The target is an RNA polymerase sigma factor from Planctomycetota, or possibly one domain of it, and the starting design is a 69-residue minibinder with three helices.

Target sequence: MTQVDRPLFTDEAGQRDAAWVQAALAGEAVAFERLVDLYQRPAVGSAYRLLGNRDDAQDIVQEAFLRAYRSLDRLKEPSRFGPWLMRIVCNLSLNARRSRGTRATVTLDEKQGTDDRSSEFGERTGGPLRPEQVASGKELQEAIDAALETLPEKQRLSLVLFTIEGWAQKDIADMLECSIENVKWNVFQARRRLRVQLGNLLPG

Starting binder: DDDDDDDDDDDDWFERFRRERNTKLRAVRREHGLSDREYATLLILFGPYGPKYLPKVISRFLSFLARSR

Predicted starting complex, target first:
């Protein structure tokens, strides 16, 4: 898969990361730990949006950092560490989903995390937060995450990969085994559904 | 026009829209110091909205953030 720019990254972040990548390649073990500190939360967030399960997301991110550490010398542009890492995260997440979705014999109650959804979001077991329940930025972020979980899978994956992760539409289509037109339609539908669920938080 | 929205290529408007929107929202992120998660939330909230609605949507988003800071 071709590497693409994740929209969350800036030139300033790239310059900062380049220094840590170069130090890590020079043998300074603390330098890679700084990159982990910088990217762990965004990586878990991305994996969670793709997988829908926090424990799976944390496992994926741990594996992603191990792969990045072992392959750091293959990163041709040190300033591109962030996009490169997130590509590893997304690939691992999507491959894990594909393996389960393609040939899954269903022992899903543990992976579906019905208990996890209840315990993690107990005040909202019947659905996403309503706009009037959102009082803070943290609660807004949680409402968005919950709303994403209500979307049909390909719509959620298309939206996250396109909007947050910055994948080229061809790469999304190949990974999700659908047409480019379906990717565009899924992103449109995902946003339409979110607008309905979040009410007037999204202007019309 | 501003490089004209009427592309002949099926994919150009989709990629151009993403790039133009993200560029504008990066400036908002820099000005207000948004974290990666806050910025991801902003990106999701403000999908296919045109530039005319962006100030209203940003203002609403920032008011929610002020309550958590």
């Amino acid at each position: 898969m071709t590497q693409v720019d994740r929209p969350l990254f800036t030139d300033e972040a790239g310059q900062r990361d380049a220094a840590w990548v170069q130090a890590a390649l020079a043998g300074e073990a603390v330098a890679f730990e700084r990159l982990v500190d910088l990217y762990q939360r965004p990586a878990v967030g991305s994996a969670y949006r793709l997988l829908g399960n926090r424990d799976d997301a944390q496992d994926i991110v741990q594996e992603a950092f191990l792969r990045a550490y072992r392959s750091l010398d293959r990163l041709k542009e040190p300033s591109r560490f962030g996009p490169w890492l997130m590509r590893i995260v997304c690939n691992l997440s999507l491959n894990a989903r594909r393996s389960r979705g393609t040939r899954a014999t269903v022992t899903l109650d543990e992976k579906q995390g019905t208990d996890d959804r209840s315990s993690e979001f107990g005040e909202r077991t019947g659905g996403p937060l309503r706009p009037e329940q959102v009082a803070s930025g943290k609660e807004l972020q949680e409402a968005i995450d919950a709303a994403l979980e209500t979307l049909p899978e390909k719509q959620r994956l298309s939206l996250v990969l396109f909007t947050i992760e910055g994948w080229a539409q061809k790469d999304i289509a190949d990974m999700l085994e659908c047409s480019i037109e379906n990717v565009k339609w899924n992103v449109f539908q995902a946003r339409r559904r979110l607008r309905v669920q979040l009410g007037n938080l999204l202007p019309g | 026009d501003d490089d004209d929205d009427d592309d002949d290529d099926d994919d150009d408007w989709f990629e151009r829209f993403r790039r133009e929107r993200n560029t504008k929202l990066r400036a908002v992120r820099r000005e207000h110091g948004l974290s990666d998660r806050e910025y991801a939330t902003l990106l999701i909230l403000f999908g296919p909205y045109g530039p005319k609605y962006l100030p209203k949507v940003i203002s609403r988003f920032l008011s929610f953030l002020a309550r958590s800071r």

All structures and outcomes here come from computer prediction, with no experiment to confirm them.

The binder's first helix lays Phe14 against the target's Phe162, Gln169, Lys184 and Val187. Its second helix runs past target Leu8, Ile144 and Ile164 toward Arg191 and Arg195, and its third rests Phe64 near target Leu140. Each mutant is built from, and compared with, the current lead, initially this design. Changes always refer to the binder.

Is p.Asn22Asp expected to increase affinity for the target?

Result: No; a decrease is expected. Asn22, in the first helix, only grazes target Pro7. The mutant cannot be placed with confidence, so the contacts leave the cost of this added charge unexplained.

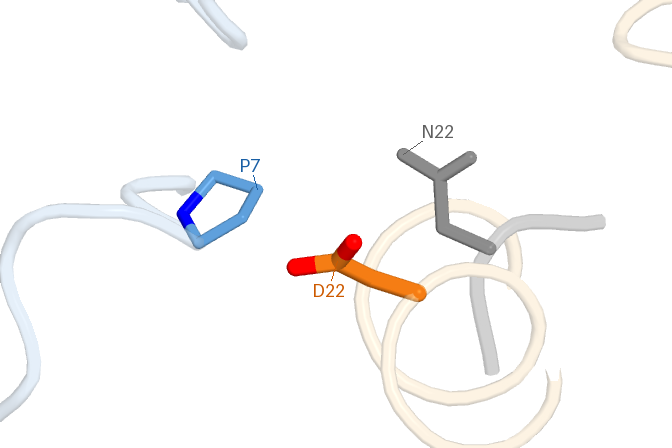
The p.Asn22Asp change near target Pro7, with the old side chain gray, the new one orange and target residues blue. Each close-up shows one of several predicted models, with close polar atoms joined by dashes; only those that persist from model to model count as bonds in the text.

True or false: together, p.Arg29Leu and p.Arg60Glu change predicted binding very little.

Result: False; predicted binding deteriorates sharply. Arg29 hydrogen-bonds to the backbone of target Leu8, which a leucine side chain cannot do, while Arg60 brushes target Leu201 and Leu202. The mutant's pose is uncertain, and either change could be responsible.

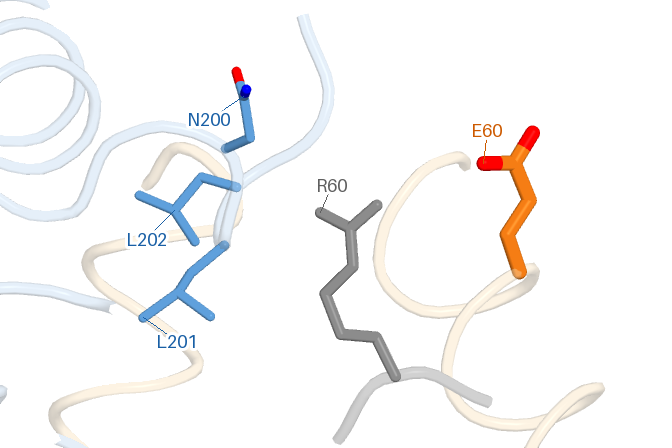
The p.Arg60Glu change, laid onto the earlier pose, beside target Asn200, Leu201 and Leu202.

If we swap in p.Pro48Val, does the modelled binder hold on any differently?

Result: Yes, it is predicted to hold on far better. Pro48, in the second helix, leans on target Arg191. Valine instead nestles against target Leu194 and Arg195, with a backbone hydrogen bond to the latter. Removing proline may let the helix settle, while valine supplies a compact nonpolar surface. Binder Trp13 and Phe17 also gain contact with target Phe162, though binder Arg18 loses hydrogen bonds. This mutant becomes the current lead.

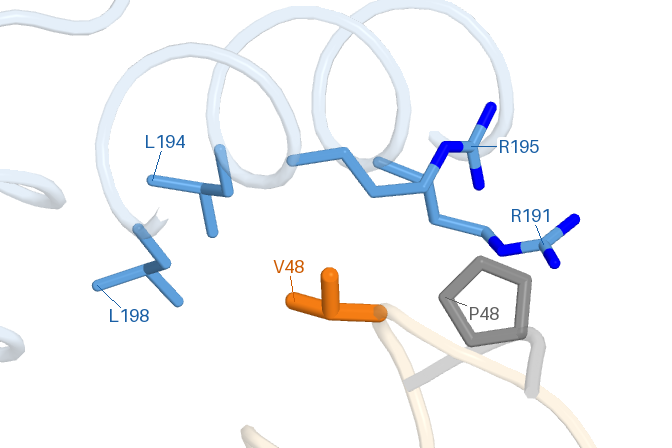
The p.Pro48Val change, with the old binder laid onto the new pose, among target Arg191, Leu194, Arg195 and Leu198.

Is p.Phe64Trp a predicted upgrade?

Result: No, more of a sidegrade. Tryptophan keeps the backbone hydrogen bond to target Gly137 and still touches Leu140 and Leu201, but gives up the target's Val134, Ala135 and Ser136. The larger ring apparently buys nothing, so Phe64 stays.

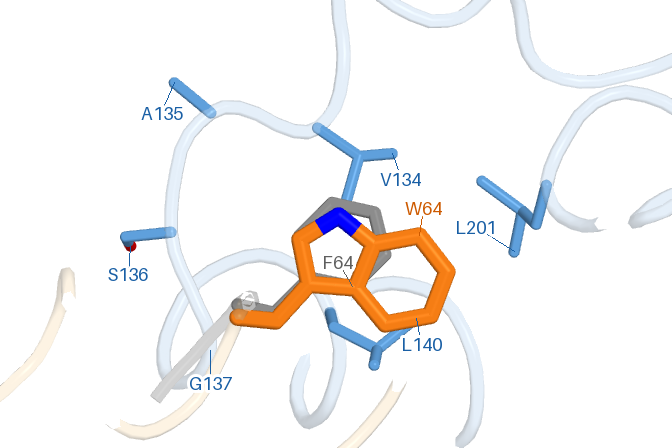
The p.Phe64Trp change beside target Val134 to Gly137, Leu140 and Leu201.

Could you tell me whether p.Asp10Pro with p.Arg26Ala improves predicted affinity?

Result: No, predicted affinity is steady. Proline meets target Phe188, where Asp10 had no lasting contact, and alanine gives up Arg26's faint touch on target Phe9. Neither change is kept.

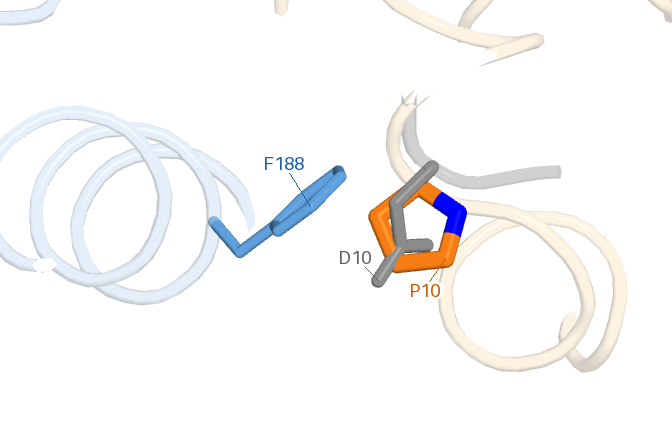
The p.Asp10Pro change next to target Phe188.

Does p.Arg26Val disrupt the modelled association?

Result: No, predicted association is unaffected. Valine makes no persistent contact with the target, but Arg26 was only skimming target Phe9, so there was probably little to lose. The lead stands.

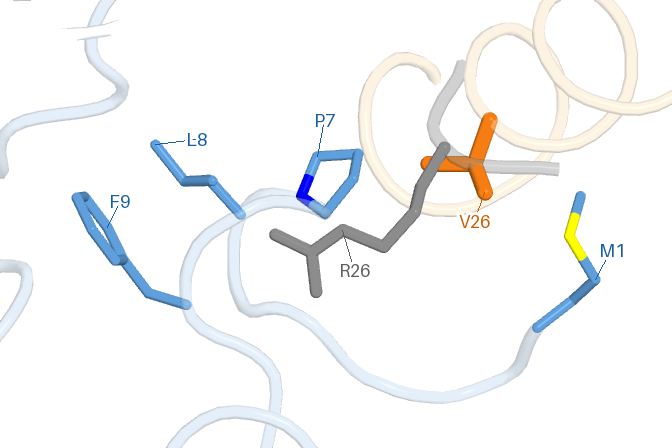
The p.Arg26Val change near target Met1, Pro7, Leu8 and Phe9.

Are p.Arg26Trp and p.Arg37Ser together expected to increase affinity?

Result: No; no change is expected. Tryptophan reaches target Leu8. Serine, in the second helix, surrenders Arg37's hydrogen bond to target Gln141 and its salt bridge with target Asp145. Either the effects cancel or those polar links are worth little. Neither change is adopted.

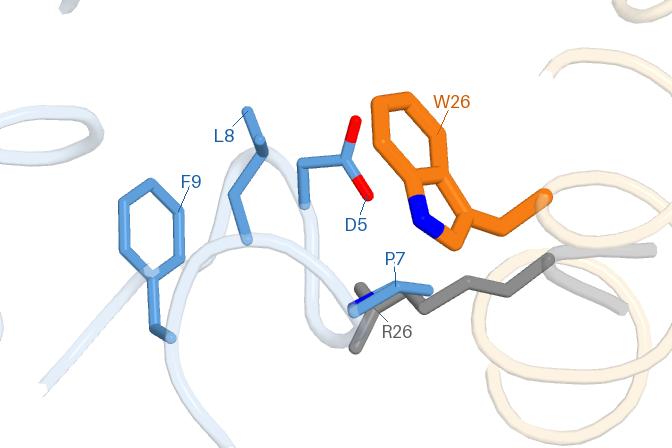
The p.Arg26Trp change near target Asp5, Pro7, Leu8 and Phe9.

True or false: p.Phe17Ile with p.Arg37Asp changes predicted binding very little.

Result: False; predicted binding improves. Isoleucine keeps Phe17's contact with target Phe162 but lets go of Thr163, and binder Trp13 trades target Phe162 for Phe188. Aspartate abandons the salt bridge with target Asp145 and lies loosely by target Arg49 and Gln141. A better-seated first helix or a negative charge near that arginine could help, but the credit cannot be divided. Both changes enter the current lead.

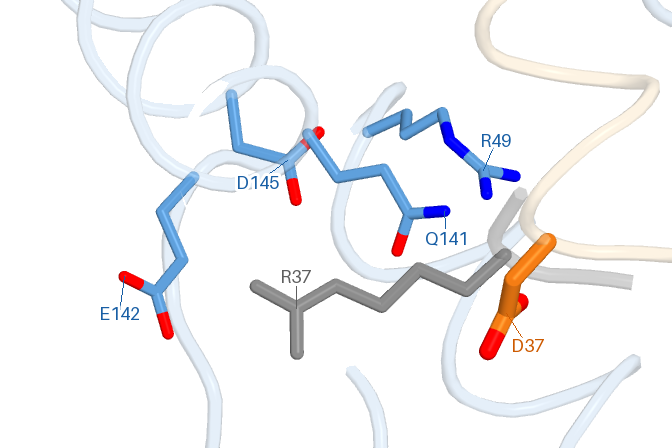
The p.Arg37Asp change among target Arg49, Gln141, Glu142 and Asp145.

With p.Leu43Phe and p.Arg67Leu swapped in, does the modelled binder hold on any differently?

Result: Yes, its predicted hold is much weaker. Phenylalanine touches target Pro7 and Ile164, just as Leu43 does. Leucine at binder position 67 stays against target Ala135 but loses the arginine's hydrogen bond to the Val134 backbone. The first helix also loses contacts with target Phe188. This pair alone cannot show which change is costly, and both are dropped.

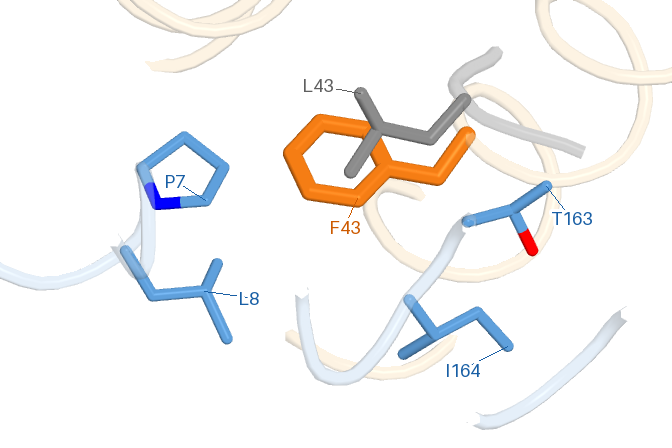
The p.Leu43Phe change among target Pro7, Leu8, Thr163 and Ile164.

Is p.Asp37Glu with p.Gly47Ala a predicted upgrade?

Result: No, a sidegrade. The longer glutamate forms a salt bridge with target Arg49. Alanine touches target Thr163 and preserves Gly47's backbone hydrogen bond to target Arg191. These added contacts bring no net gain, so the lead is unchanged.

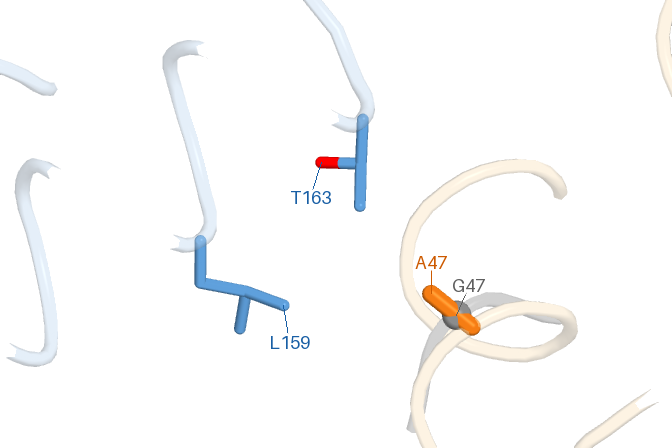
The p.Gly47Ala change beside target Leu159 and Thr163.

I'd be much obliged to know: does p.Arg21His improve predicted affinity?

Result: No, predicted affinity drops steeply. Arg21, in the first helix, lies against target Pro7 and hydrogen-bonds to the backbone of target Phe162. Histidine does neither, probably because it is too short, and binder Trp13 slips off target Val187 and Phe188. Arg21 stays.

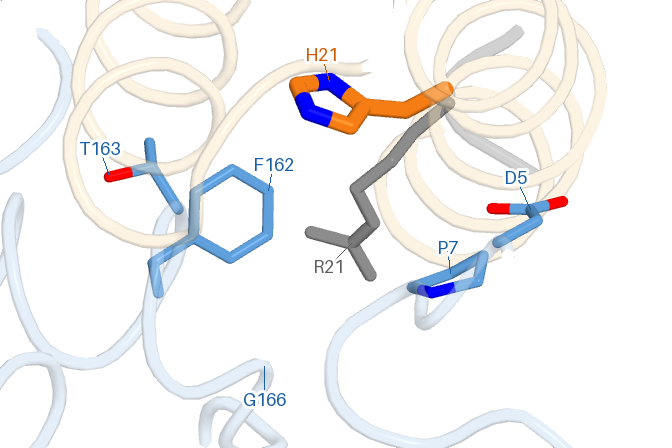
The p.Arg21His change near target Asp5, Pro7, Phe162, Thr163 and Gly166.

Does p.Leu43Phe on its own disrupt the modelled association?

Result: Yes, predicted association is badly disrupted. The ring keeps target Ile164 but meets Arg6 in place of Pro7. Binder Arg21 also loses target Pro7, and binder Arg29 its bond to target Leu8, suggesting that the extra bulk displaces the target's N-terminal loop. This change could by itself account for the earlier loss alongside p.Arg67Leu. Leu43 stays.

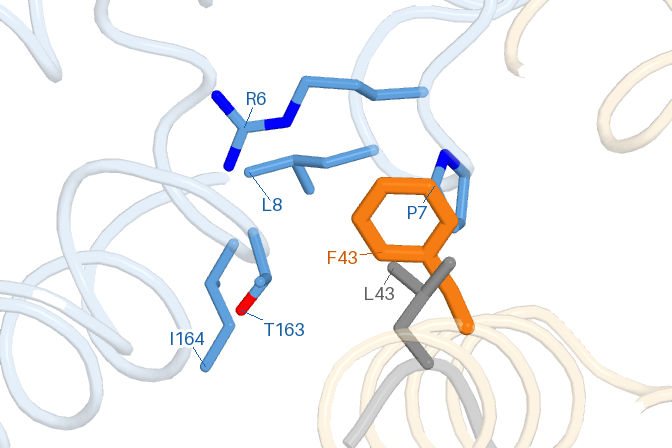
The p.Leu43Phe change among target Arg6, Pro7, Leu8, Thr163 and Ile164.

Are p.Phe14Met and p.Arg29Gln together expected to increase affinity?

Result: No; a large decrease is expected. Methionine retains most of Phe14's neighbours but misses target Phe188, and glutamine fails to keep Arg29's hydrogen bond to target Leu8. The missing ring, the shorter reach or both may matter. Neither change is kept.

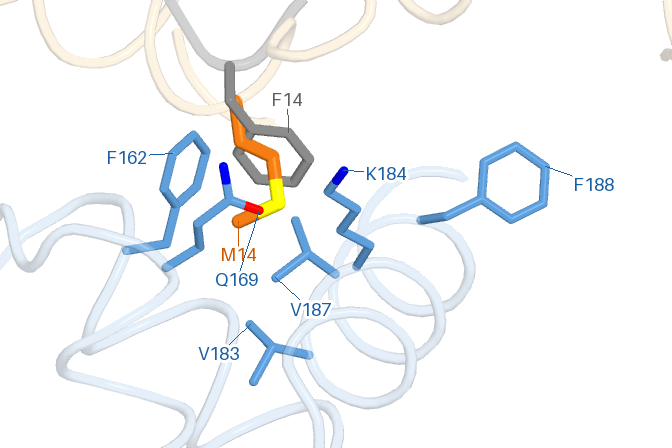
The p.Phe14Met change among target Phe162, Gln169, Val183, Lys184, Val187 and Phe188.

True or false: p.Ile44Met changes predicted binding very little.

Result: True. Ile44, in the second helix, sits against target Ile144 and Ile164. Methionine keeps these and extends to target Leu148, Leu159 and Val160. The greasy patch seems to accept either shape, with methionine's flexibility perhaps offsetting its reach. Ile44 stays.

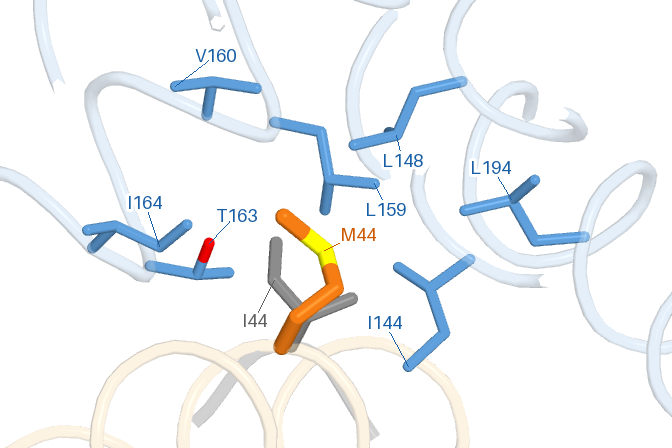
The p.Ile44Met change among target Ile144, Leu148, Leu159, Val160, Thr163, Ile164 and Leu194.

If we swap in p.Phe14Glu and p.Arg29Tyr, does the modelled binder hold on any differently?

Result: Yes, it is predicted to lose some hold. Glutamate stays by target Phe162 and hydrogen-bonds to the Gln169 backbone, but leaves the target's Lys184, Val187 and Phe188; a charge plausibly suits this largely nonpolar patch poorly. Tyrosine exchanges the bond to target Leu8 for contact with Pro7. The effects cannot be separated, and both changes are dropped.

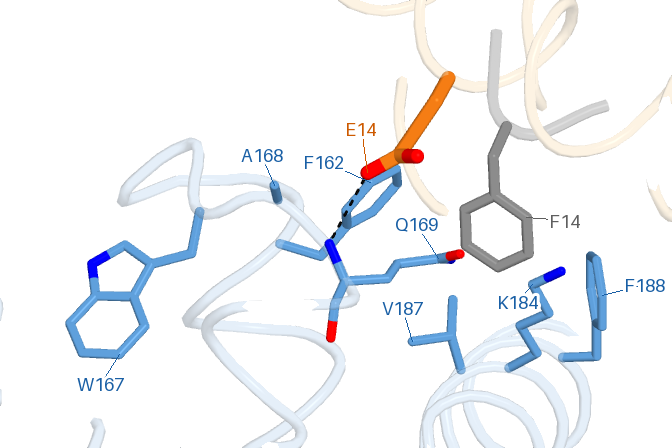
The p.Phe14Glu change among target Phe162, Trp167, Ala168, Gln169, Lys184, Val187 and Phe188.

Is p.Gly50Trp a predicted upgrade?

Result: No, a downgrade. Gly50, in the loop after the second helix, just grazes target Arg191, and tryptophan finds no stable partner. Binder Arg21 and Trp13 lose contacts too. The turn may need glycine's flexibility, so Gly50 stays.

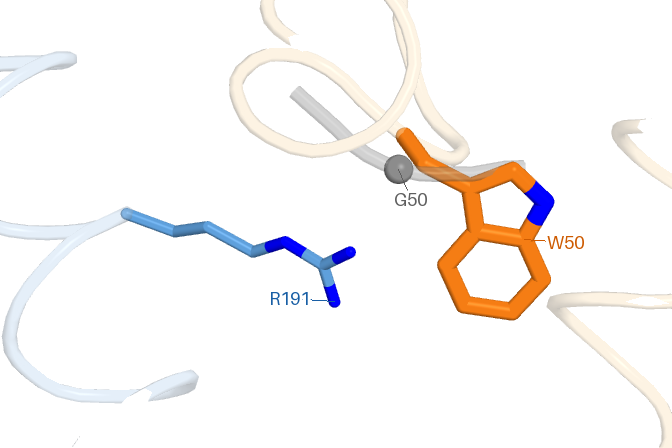
The p.Gly50Trp change near target Arg191.

Could you tell me whether p.Gly47Glu improves predicted affinity?

Result: No, predicted affinity falls sharply. Glutamate keeps the backbone hydrogen bond to target Arg191, adds a salt bridge to it, and presses against target Leu159 and Thr163. But the pose shifts, and binder Trp13 leaves target Val187 and Phe188. Since alanine was tolerated here alongside p.Asp37Glu, the likely trouble is a long, charged side chain in a tight space. Gly47 stays.

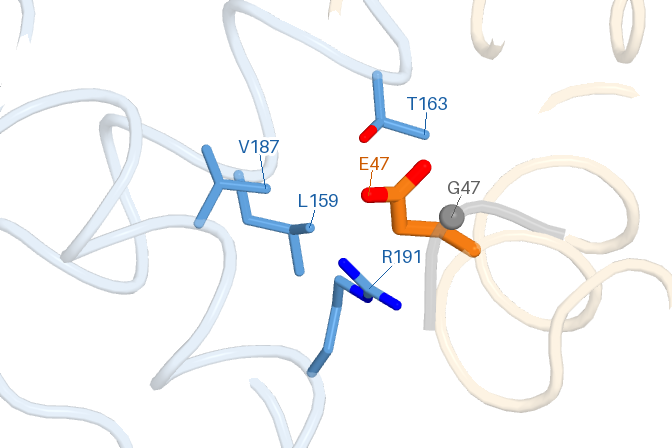
The p.Gly47Glu change among target Leu159, Thr163, Val187 and Arg191.

The best design overall carries p.Phe17Ile, p.Arg37Asp and p.Pro48Val. It has a confidently modelled interface and is predicted to bind far better than the starting design.

Final binder: DDDDDDDDDDDDWFERIRRERNTKLRAVRREHGLSDDEYATLLILFGVYGPKYLPKVISRFLSFLARSR

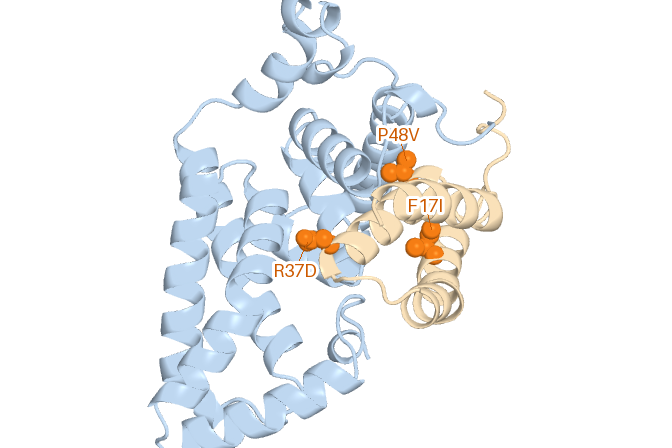
The final complex, with the target pale blue, the binder pale orange and side chains that differ from the start as orange spheres.

So what does this target want? The predictions favor valine over proline at binder position 48, against target Leu194 and Arg195, with a tiny neighbour at 47 and glycine at 50. Along the same helix they favor leucine at 43 and a nonpolar chain, isoleucine or methionine, at 44, facing target Ile164. In the third helix, either phenylalanine or tryptophan at 64 covers target Leu140.

In the first helix, the favored design sets Trp13 and Phe14 against target Val187 and Phe188, and uses the long arginines at 21 and 29 to reach the target's backbone. The evidence for Arg21 is direct, whereas Phe14 and Arg29 were only changed in pairs, as were the favored Ile17 and Asp37. Binder position 26 appears permissive.

The predictions argue against aspartate at 22, histidine at 21, phenylalanine at 43, glutamate at 47 and tryptophan at 50. Above all, they favor side chains that fit without disturbing their neighbours, since extra contacts and salt bridges often bring no predicted gain.